# Fitting a minibinder to a DUF3284 domain-containing protein

How can a small protein cover greasy side chains while satisfying the polar groups among them? This site on a DUF3284 domain-containing protein from Lactobacillus poses that problem, mixing aromatic and aliphatic residues with amides and charges across helices, strands and loops.

Target sequence: MITIKEQANFESKDFFNYLDRQLTQAIKKSRGNDLPVKIAAGTTYQQRNVKAEITEYEFGKKYVSVFKSPKIDIKIGYYLTDTPQGCQIVFKEDVLSYDEKKHSNIGTWFYNWQLKQGAKKQLKQMKNNVLAYTK

Starting 68-residue minibinder: NIFEGFTEEGADKILEDFTPDIPLEILRIHALAAAQGILTEEIVERLKEEAEEQYEINKAILYALANQ

A model of the two together, with the target as the first chain:
Amino acid sequence: MITIKEQANFESKDFFNYLDRQLTQAIKKSRGNDLPVKIAAGTTYQQRNVKAEITEYEFGKKYVSVFKSPKIDIKIGYYLTDTPQGCQIVFKEDVLSYDEKKHSNIGTWFYNWQLKQGAKKQLKQMKNNVLAYTK
Amino acid sequence: NIFEGFTEEGADKILEDFTPDIPLEILRIHALAAAQGILTEEIVERLKEEAEEQYEINKAILYALANQ
């Protein structure tokens, strides 16, 4: 499991306004219609060969989903706390399908390092997108 | 510390388990989790190219660790 803590120059509500918009679009696309969507624990959707289930949701505070694909299953969570400068984002990622006892210590370290670099890149992209949306 | 005694043979074994299709699936999941929108064909093709580049970087890093 990896954890990344970052500061953001937007409020937690700004993050969740963006998140809700993007999730709504993804869920409508997955279902093939424009009917209203509910973003809550238990909500599921699919894009291509990736199936997603939202397992925890509290607007302004937390969003947790499990993503399942043919080769890998990953749990990802975002936990936000408001700060005087905006908010703090705590990102957590746990690979549910990785068997550490089938890999060397260096292999496990390398796997976690690669996940962390990829996650940092995606978190930076999301922060930039939230800022652009919030203007 | 954990890299003491790490060899190029060890690097080869790790790379057998981490072919480009594993980084690709991780990138797709990270894109969904970052709510970057709908995974269009253009986005998927871009992620495939990124995964192949990442694989070459991974290989270079593992061999550098094996040779230090």
């Amino acid at each position: 499991m990896i954890t990344i803590k970052e500061q953001a120059n937007f409020e937690s509500k700004d993050f969740f306004n963006y998140l809700d918009r993007q999730l709504t679009q993804a869920i409508k696309k997955s279902r093939g219609n424009d009917l209203p969507v509910k973003i809550a624990a238990g909500t599921t959707y699919q894009q291509r060969n990736v199936k997603a289930e939202i397992t925890e949701y509290e607007f302004g505070k937390k969003y947790v989903s499990v993503f399942k694909s043919p080769k890998i299953d990953i749990k990802i969570g975002y936990y936000l706390t408001d700060t005087p400068q905006g908010c703090q984002i705590v990102f957590k990622e746990d690979v549910l399908s990785y068997d550490e006892k089938k890999h060397s210590n260096i292999g496990t370290w390398f796997y976690n390092w690669q996940l962390k670099q990829g996650a940092k890149k995606q978190l930076k992209q999301m922060k930039n997108n939230v800022l652009a949306y919030t203007k | 510390n954990i890299f003491e005694g790490f060899t190029e043979e060890g690097a080869d074994k790790i790379l057998e388990d981490f072919t480009p299709d594993i980084p690709l699936e991780i990138l797709r999941i990270h894109a969904l989790a970052a709510a970057q929108g709908i995974l269009t064909e253009e986005i998927v093709e871009r992620l495939k190219e990124e995964a192949e580049e990442q694989y070459e970087i991974n290989k270079a890093i593992l061999y550098a660790l094996a040779n230090q």

Every structure and effect described here comes from computational prediction, not measurement. Each trial mutates the incumbent, the best design so far, and its mutations carry forward only if the variant takes over.

## 1. E25D, A34L and E50Q

Binder E25 hydrogen-bonds to target S69, A34 rests on target Q122, and E50 forms a salt bridge with target K121. Is the variant with E25D, A34L and E50Q better, worse or tied?

Result: Far worse, by prediction. No reliable binding arrangement emerges, and this trial alone cannot divide the blame.

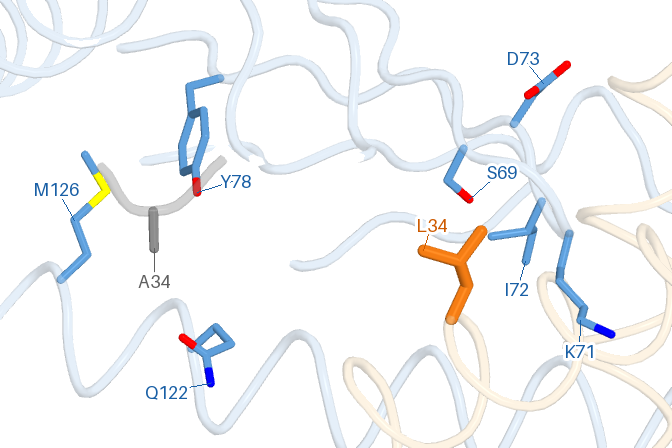
A34L overlaid on the earlier pose near target Y78, Q122 and M126, with the old side chain gray, the new one orange and target residues blue. Throughout, dashed lines are the polar contacts of just the one model drawn; the text counts only contacts that most of the models share.

## 2. I2M, I26Q and R28Q

Binder I2, in the opening loop, touches target I106 and W109. In helix 2, I26 meets target I72 and L115, and R28 hydrogen-bonds to target N49. Would I2M, I26Q and R28Q give a better binder?

Result: Yes, a far better predicted binder, and the new incumbent. All those contacts persist, while M2 adds target N105 and Q26 hydrogen-bonds to target Q114. An amide may suit this partly polar spot, but no single mutation can take the credit.

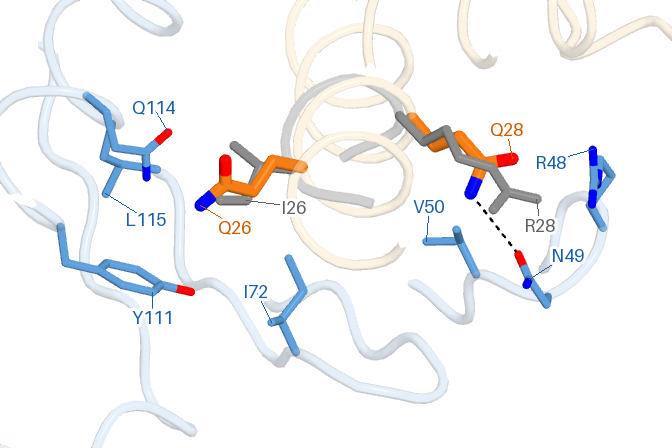
I26Q and R28Q with target N49, I72, Q114 and L115.

## 3. Q54R

Binder Q54, in helix 3, only grazes target Q114. How does Q54R affect recognition of the target?

Result: Predicted recognition suffers greatly. The variant cannot be placed with confidence; perhaps arginine's length or charge fits poorly here.

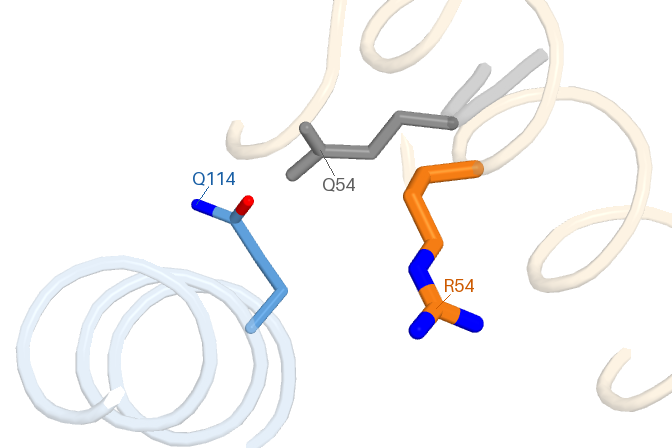
Q54R overlaid on the earlier pose beside target Q114.

## 4. F3I, E25Q and A33M

Binder F3 lies against target I106 and W109, and A33 against target F67 and I76. Binder E25 hydrogen-bonds to target S69 and the backbone of K71 and I72. In which direction do F3I, E25Q and A33M push binding?

Result: Steeply downward in the prediction. The binder shifts, with Q25 bonding to target Q114, while I3 and M33 merely brush target I106 and Q122, respectively. Losing several anchors together probably explains the fall.

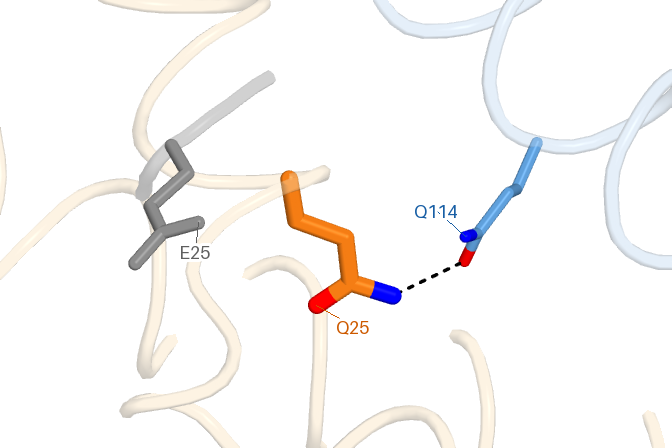
E25Q near target Q114, with the old binder overlaid on the new pose.

## 5. L32W

Binder L32, in helix 2, nestles against target Q47, V50 and F67. Does L32W weaken or strengthen the association?

Result: It weakens the modelled association. Tryptophan keeps those partners and adds target Y45, Q46 and A52, but binder Q28 loses its bond to target N49. The large ring may disturb the surrounding fit despite touching more.

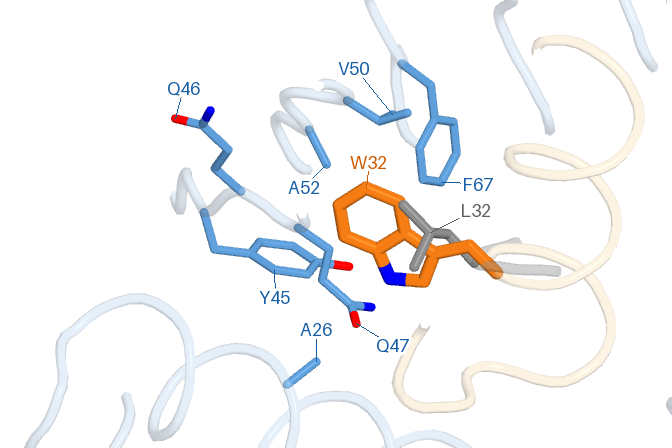
L32W among target Y45, Q47, V50 and F67.

## 6. A33S

Binder A33, in helix 2, sits on target strand residues F67 and I76. Does binding rise after A33S?

Result: No, predicted binding stays about flat, and the incumbent remains. Serine keeps target F67 but loses I76, while binder Q26 gains hydrogen bonds and Q28 loses one. These changes may roughly cancel.

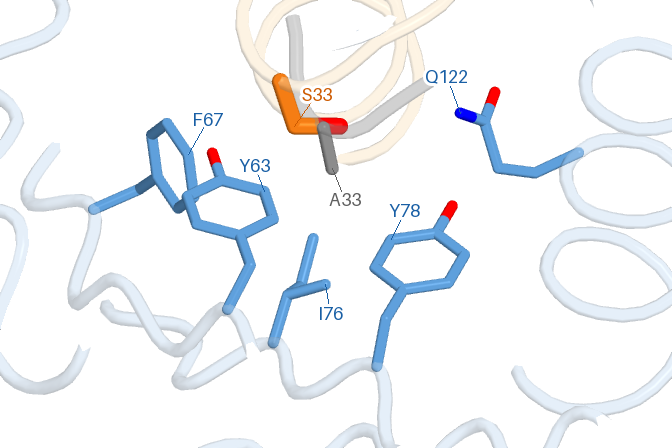
A33S with target F67, I76 and Y78.

## 7. A35G

Binder loop residue A35 touches target Q22 and bonds to it through the backbone. Is A35G better, worse or tied?

Result: A predicted tie, so alanine stays. Glycine's backbone hydrogen-bonds to target Y18 and Q22, suggesting that the methyl group is dispensable.

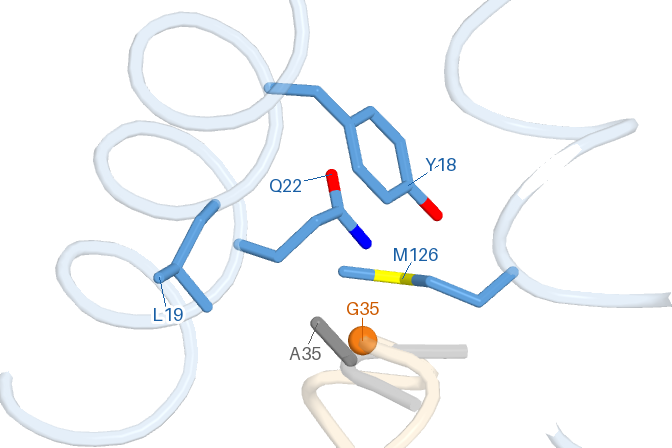
A35G beside target Y18 and Q22.

## 8. E25D

Binder E25, in helix 2, lies along target S69 through I72, hydrogen-bonding to the serine and the backbone. Would E25D alone give a better binder?

Result: No, a far worse one is predicted, with no dependable pose. Aspartate keeps the charge but is one carbon shorter, so reach probably matters. This mutation could by itself account for trial 1.

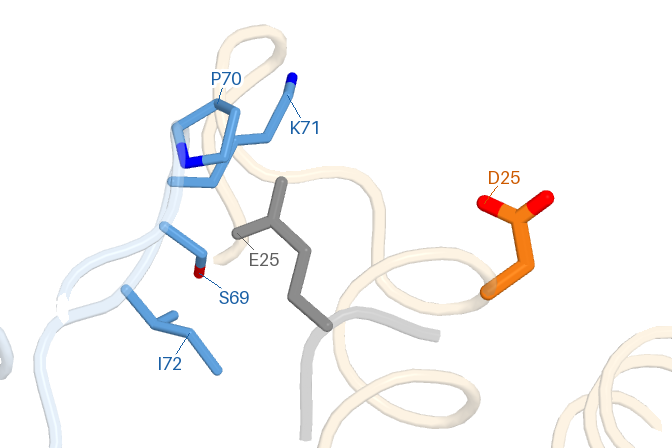
E25D overlaid on the earlier pose by target S69, P70, K71 and I72.

## 9. D21E

Binder D21, early in helix 2, touches target K71 and forms a salt bridge with it. What does D21E do to recognition?

Result: Predicted recognition improves, and this variant becomes the incumbent. E21 still touches target K71, but the salt bridge disappears, so the contacts do not explain the gain.

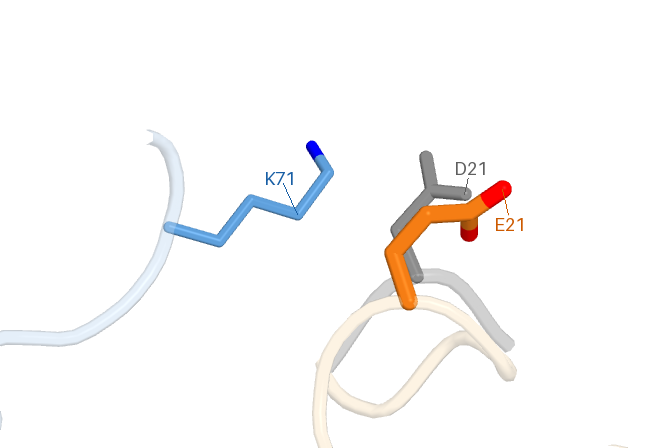
D21E beside target K71.

## 10. I14V

Binder I14, in helix 1, contacts target I106, G107 and F110. Which way does I14V move binding?

Result: Downward, as computed. Valine retains only target G107. One carbon smaller, it probably covers this hydrophobic patch less well.

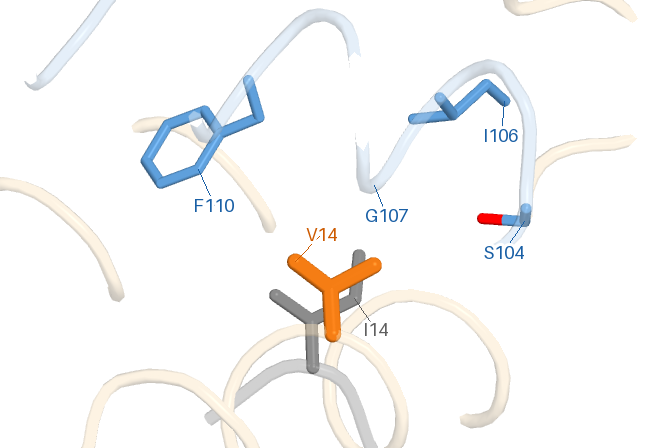
I14V with target I106, G107 and F110.

## 11. L39K

Binder loop residue L39 leans on target R48, and its backbone hydrogen-bonds to target Q47. Does L39K strengthen or weaken the association?

Result: It greatly weakens the predicted association, leaving the binder's placement uncertain. A positive charge beside target R48 may be repelled.

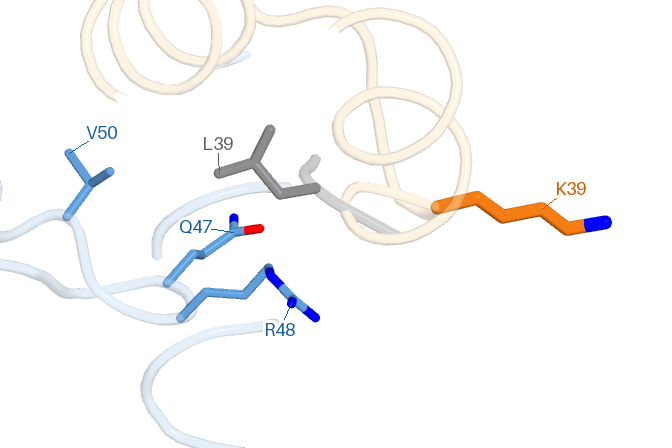
L39K overlaid on the earlier pose near target Q47, R48 and V50.

## 12. E41K

Binder E41, in helix 3, has no consistent target partner. Does binding rise with E41K?

Result: No, predicted binding falls sharply, and no convincing complex forms. Direct contacts offer no explanation, though reversing a charge near target R48 could be unfavorable.

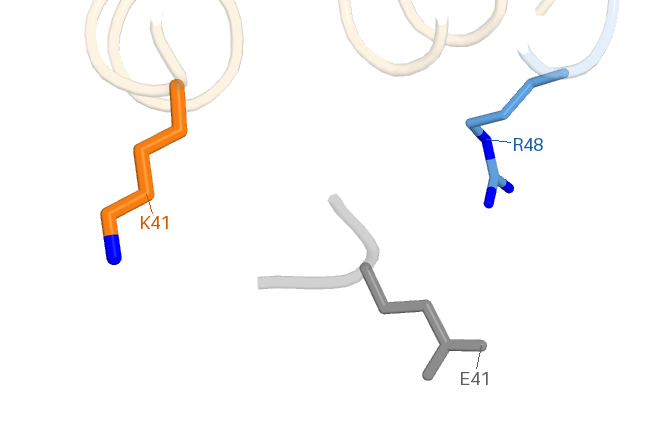
E41K overlaid on the earlier pose near target R48.

## 13. H30F

Binder H30, in helix 2, hydrogen-bonds to target E93 and fits against G118, A119 and Q122. Does H30F rank better, worse or level?

Result: Worse, by prediction. Phenylalanine touches target F91, A119 and Q122 but cannot hydrogen-bond to E93, and binder Q26 loses its bond to target Q114. The position seems to prefer a polar ring.

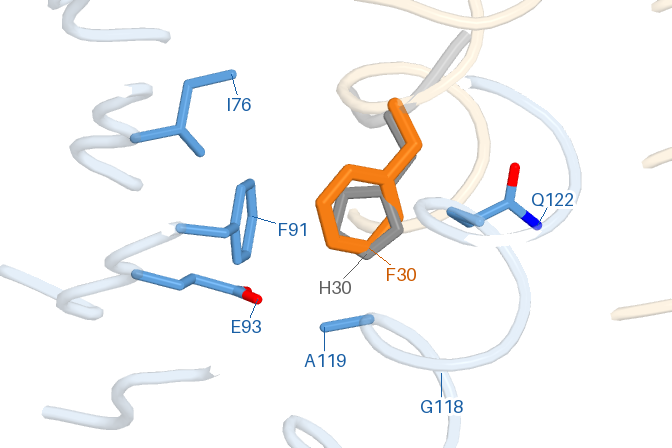
H30F among target F91, E93, A119 and Q122.

## 14. Q36Y, N58Q and L62V

The backbone of binder loop residue Q36 bonds to target Q22, while N58 and L62 in helix 3 press on target F110. Would Q36Y, N58Q and L62V make a better binder?

Result: No, the expected binder is far worse. With no trustworthy pose and several mutations at once, the cause is unresolved.

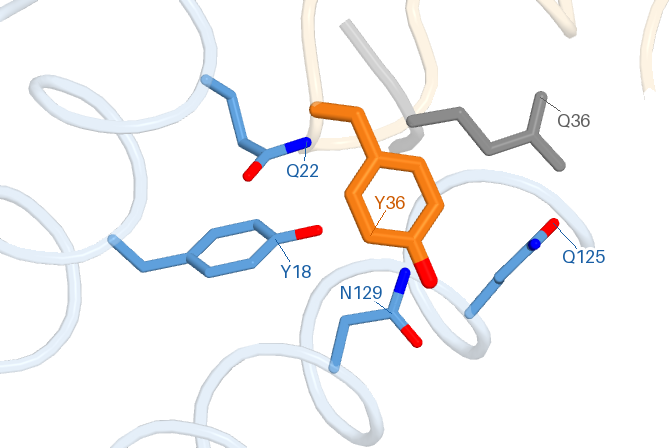
Q36Y overlaid on the earlier pose near target Y18, Q22 and Q125.

## 15. Q36F

The incumbent's Q36 still makes its backbone bond to target Q22. How does recognition respond to Q36F?

Result: Modelled recognition suffers. F36 keeps the bond and reaches target Q125, but binder I22 and I29 both lose target I72. An aromatic ring in this loop may unsettle helix 2.

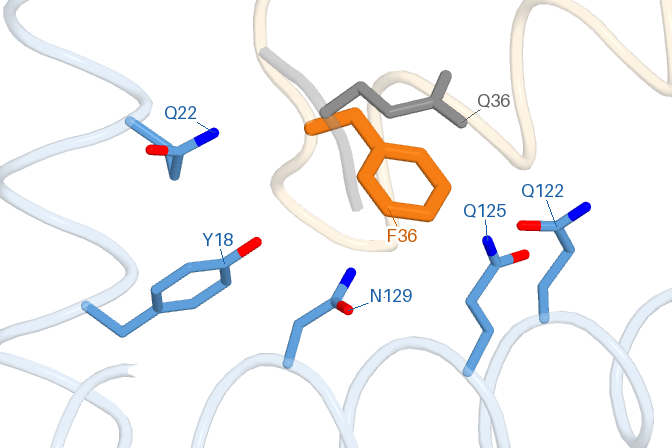
Q36F with target Q22 and Q125.

## 16. P23L

Binder P23, in helix 2, makes only glancing contact with target Q114. In which direction does P23L push binding?

Result: Upward in the prediction, giving a new incumbent. Leucine also hardly meets target Q114. Elsewhere, binder D17, I29 and I61 gain target Y111, V50 and F110, respectively, while I14 loses target F110 and L65 loses target W109. The benefit may be indirect, as replacing proline relaxes a backbone constraint.

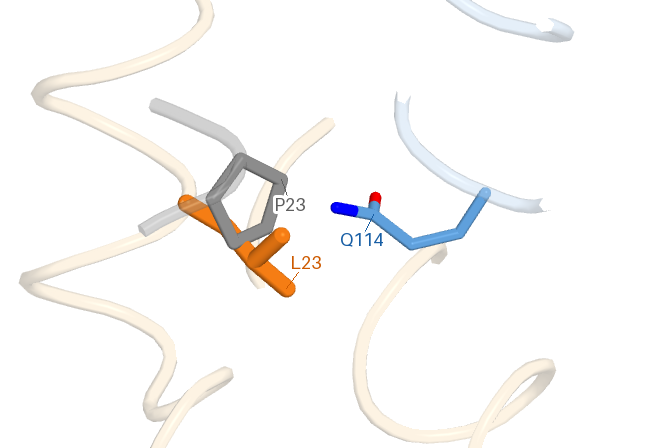
P23L near target Q114.

## 17. I22V

Binder I22, in helix 2, rests against target K71. Does I22V weaken or strengthen the association?

Result: Neither to any clear degree, as modelled, so isoleucine stays. Valine keeps that contact, suggesting that the smaller branched side chain suffices.

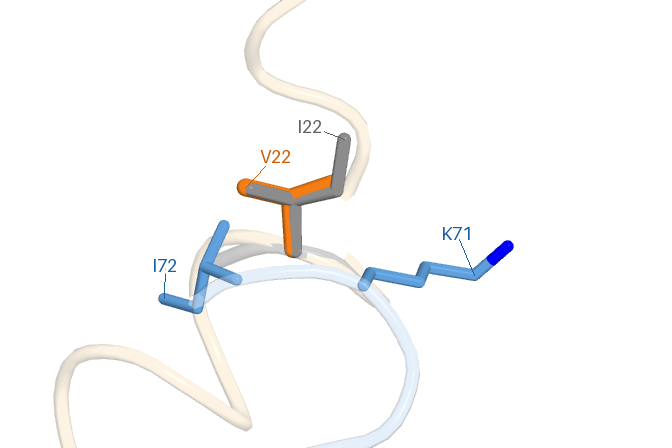
I22V beside target K71 and I72.

## 18. A33S

Binder A33 touches target F67 and I76, and its backbone now bonds to target Y63. Does binding rise after A33S in this incumbent?

Result: No, computed binding stays essentially level, and alanine is kept. Serine touches target F67 and I76 and hydrogen-bonds to Y78. That bond may only repay the cost of taking a hydroxyl out of water.

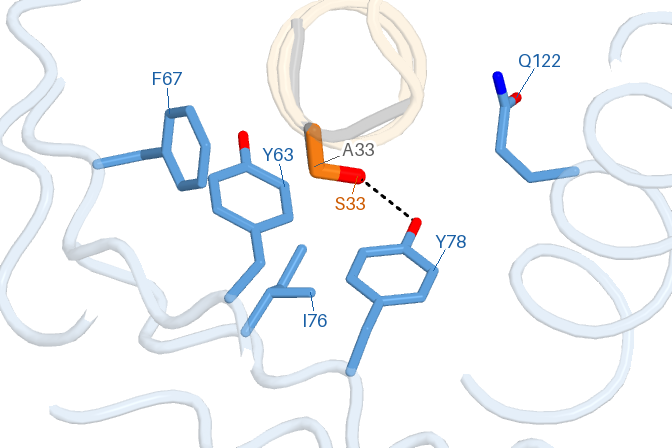
A33S with target Y63, F67, I76 and Y78.

## What does this target want from a binder?

The best design carries I2M, D21E, P23L, I26Q and R28Q. Its predicted interface is confident and ranks far above the starting one.

Final sequence: NMFEGFTEEGADKILEDFTPEILLEQLQIHALAAAQGILTEEIVERLKEEAEEQYEINKAILYALANQ

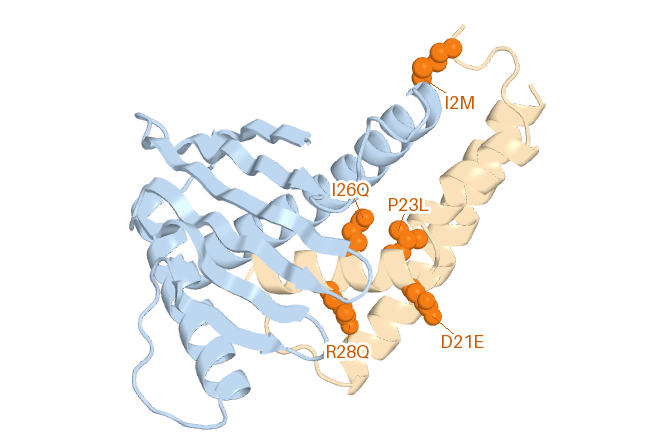
The final complex, with the target pale blue, the binder pale orange and side chains that differ from the start as orange spheres.

The predictions favor an interface centered on binder helix 2, with well-placed polar groups: glutamate at 25 to reach target S69 and the nearby backbone, and histidine at 30 for target E93. They also favor glutamate at 21 and leucine at 23, for less obvious reasons. Binder M2, Q26 and Q28 are supported only as a set.

Hydrophobic packing surrounds these bonds. Binder I29, L32 and a small residue at 33 cover target F67 and its neighbors. Binder F3, I14, F18, I61 and L62 cover the target helix bearing I106, W109 and F110, with isoleucine preferred to valine at 14.

The predictions argue against shortening binder E25, placing the tested aromatics at 30, 32 or 36, and introducing positive side chains at 39, 41 or 54. They tolerate valine at 22, serine at 33 and glycine at 35, without a clear gain.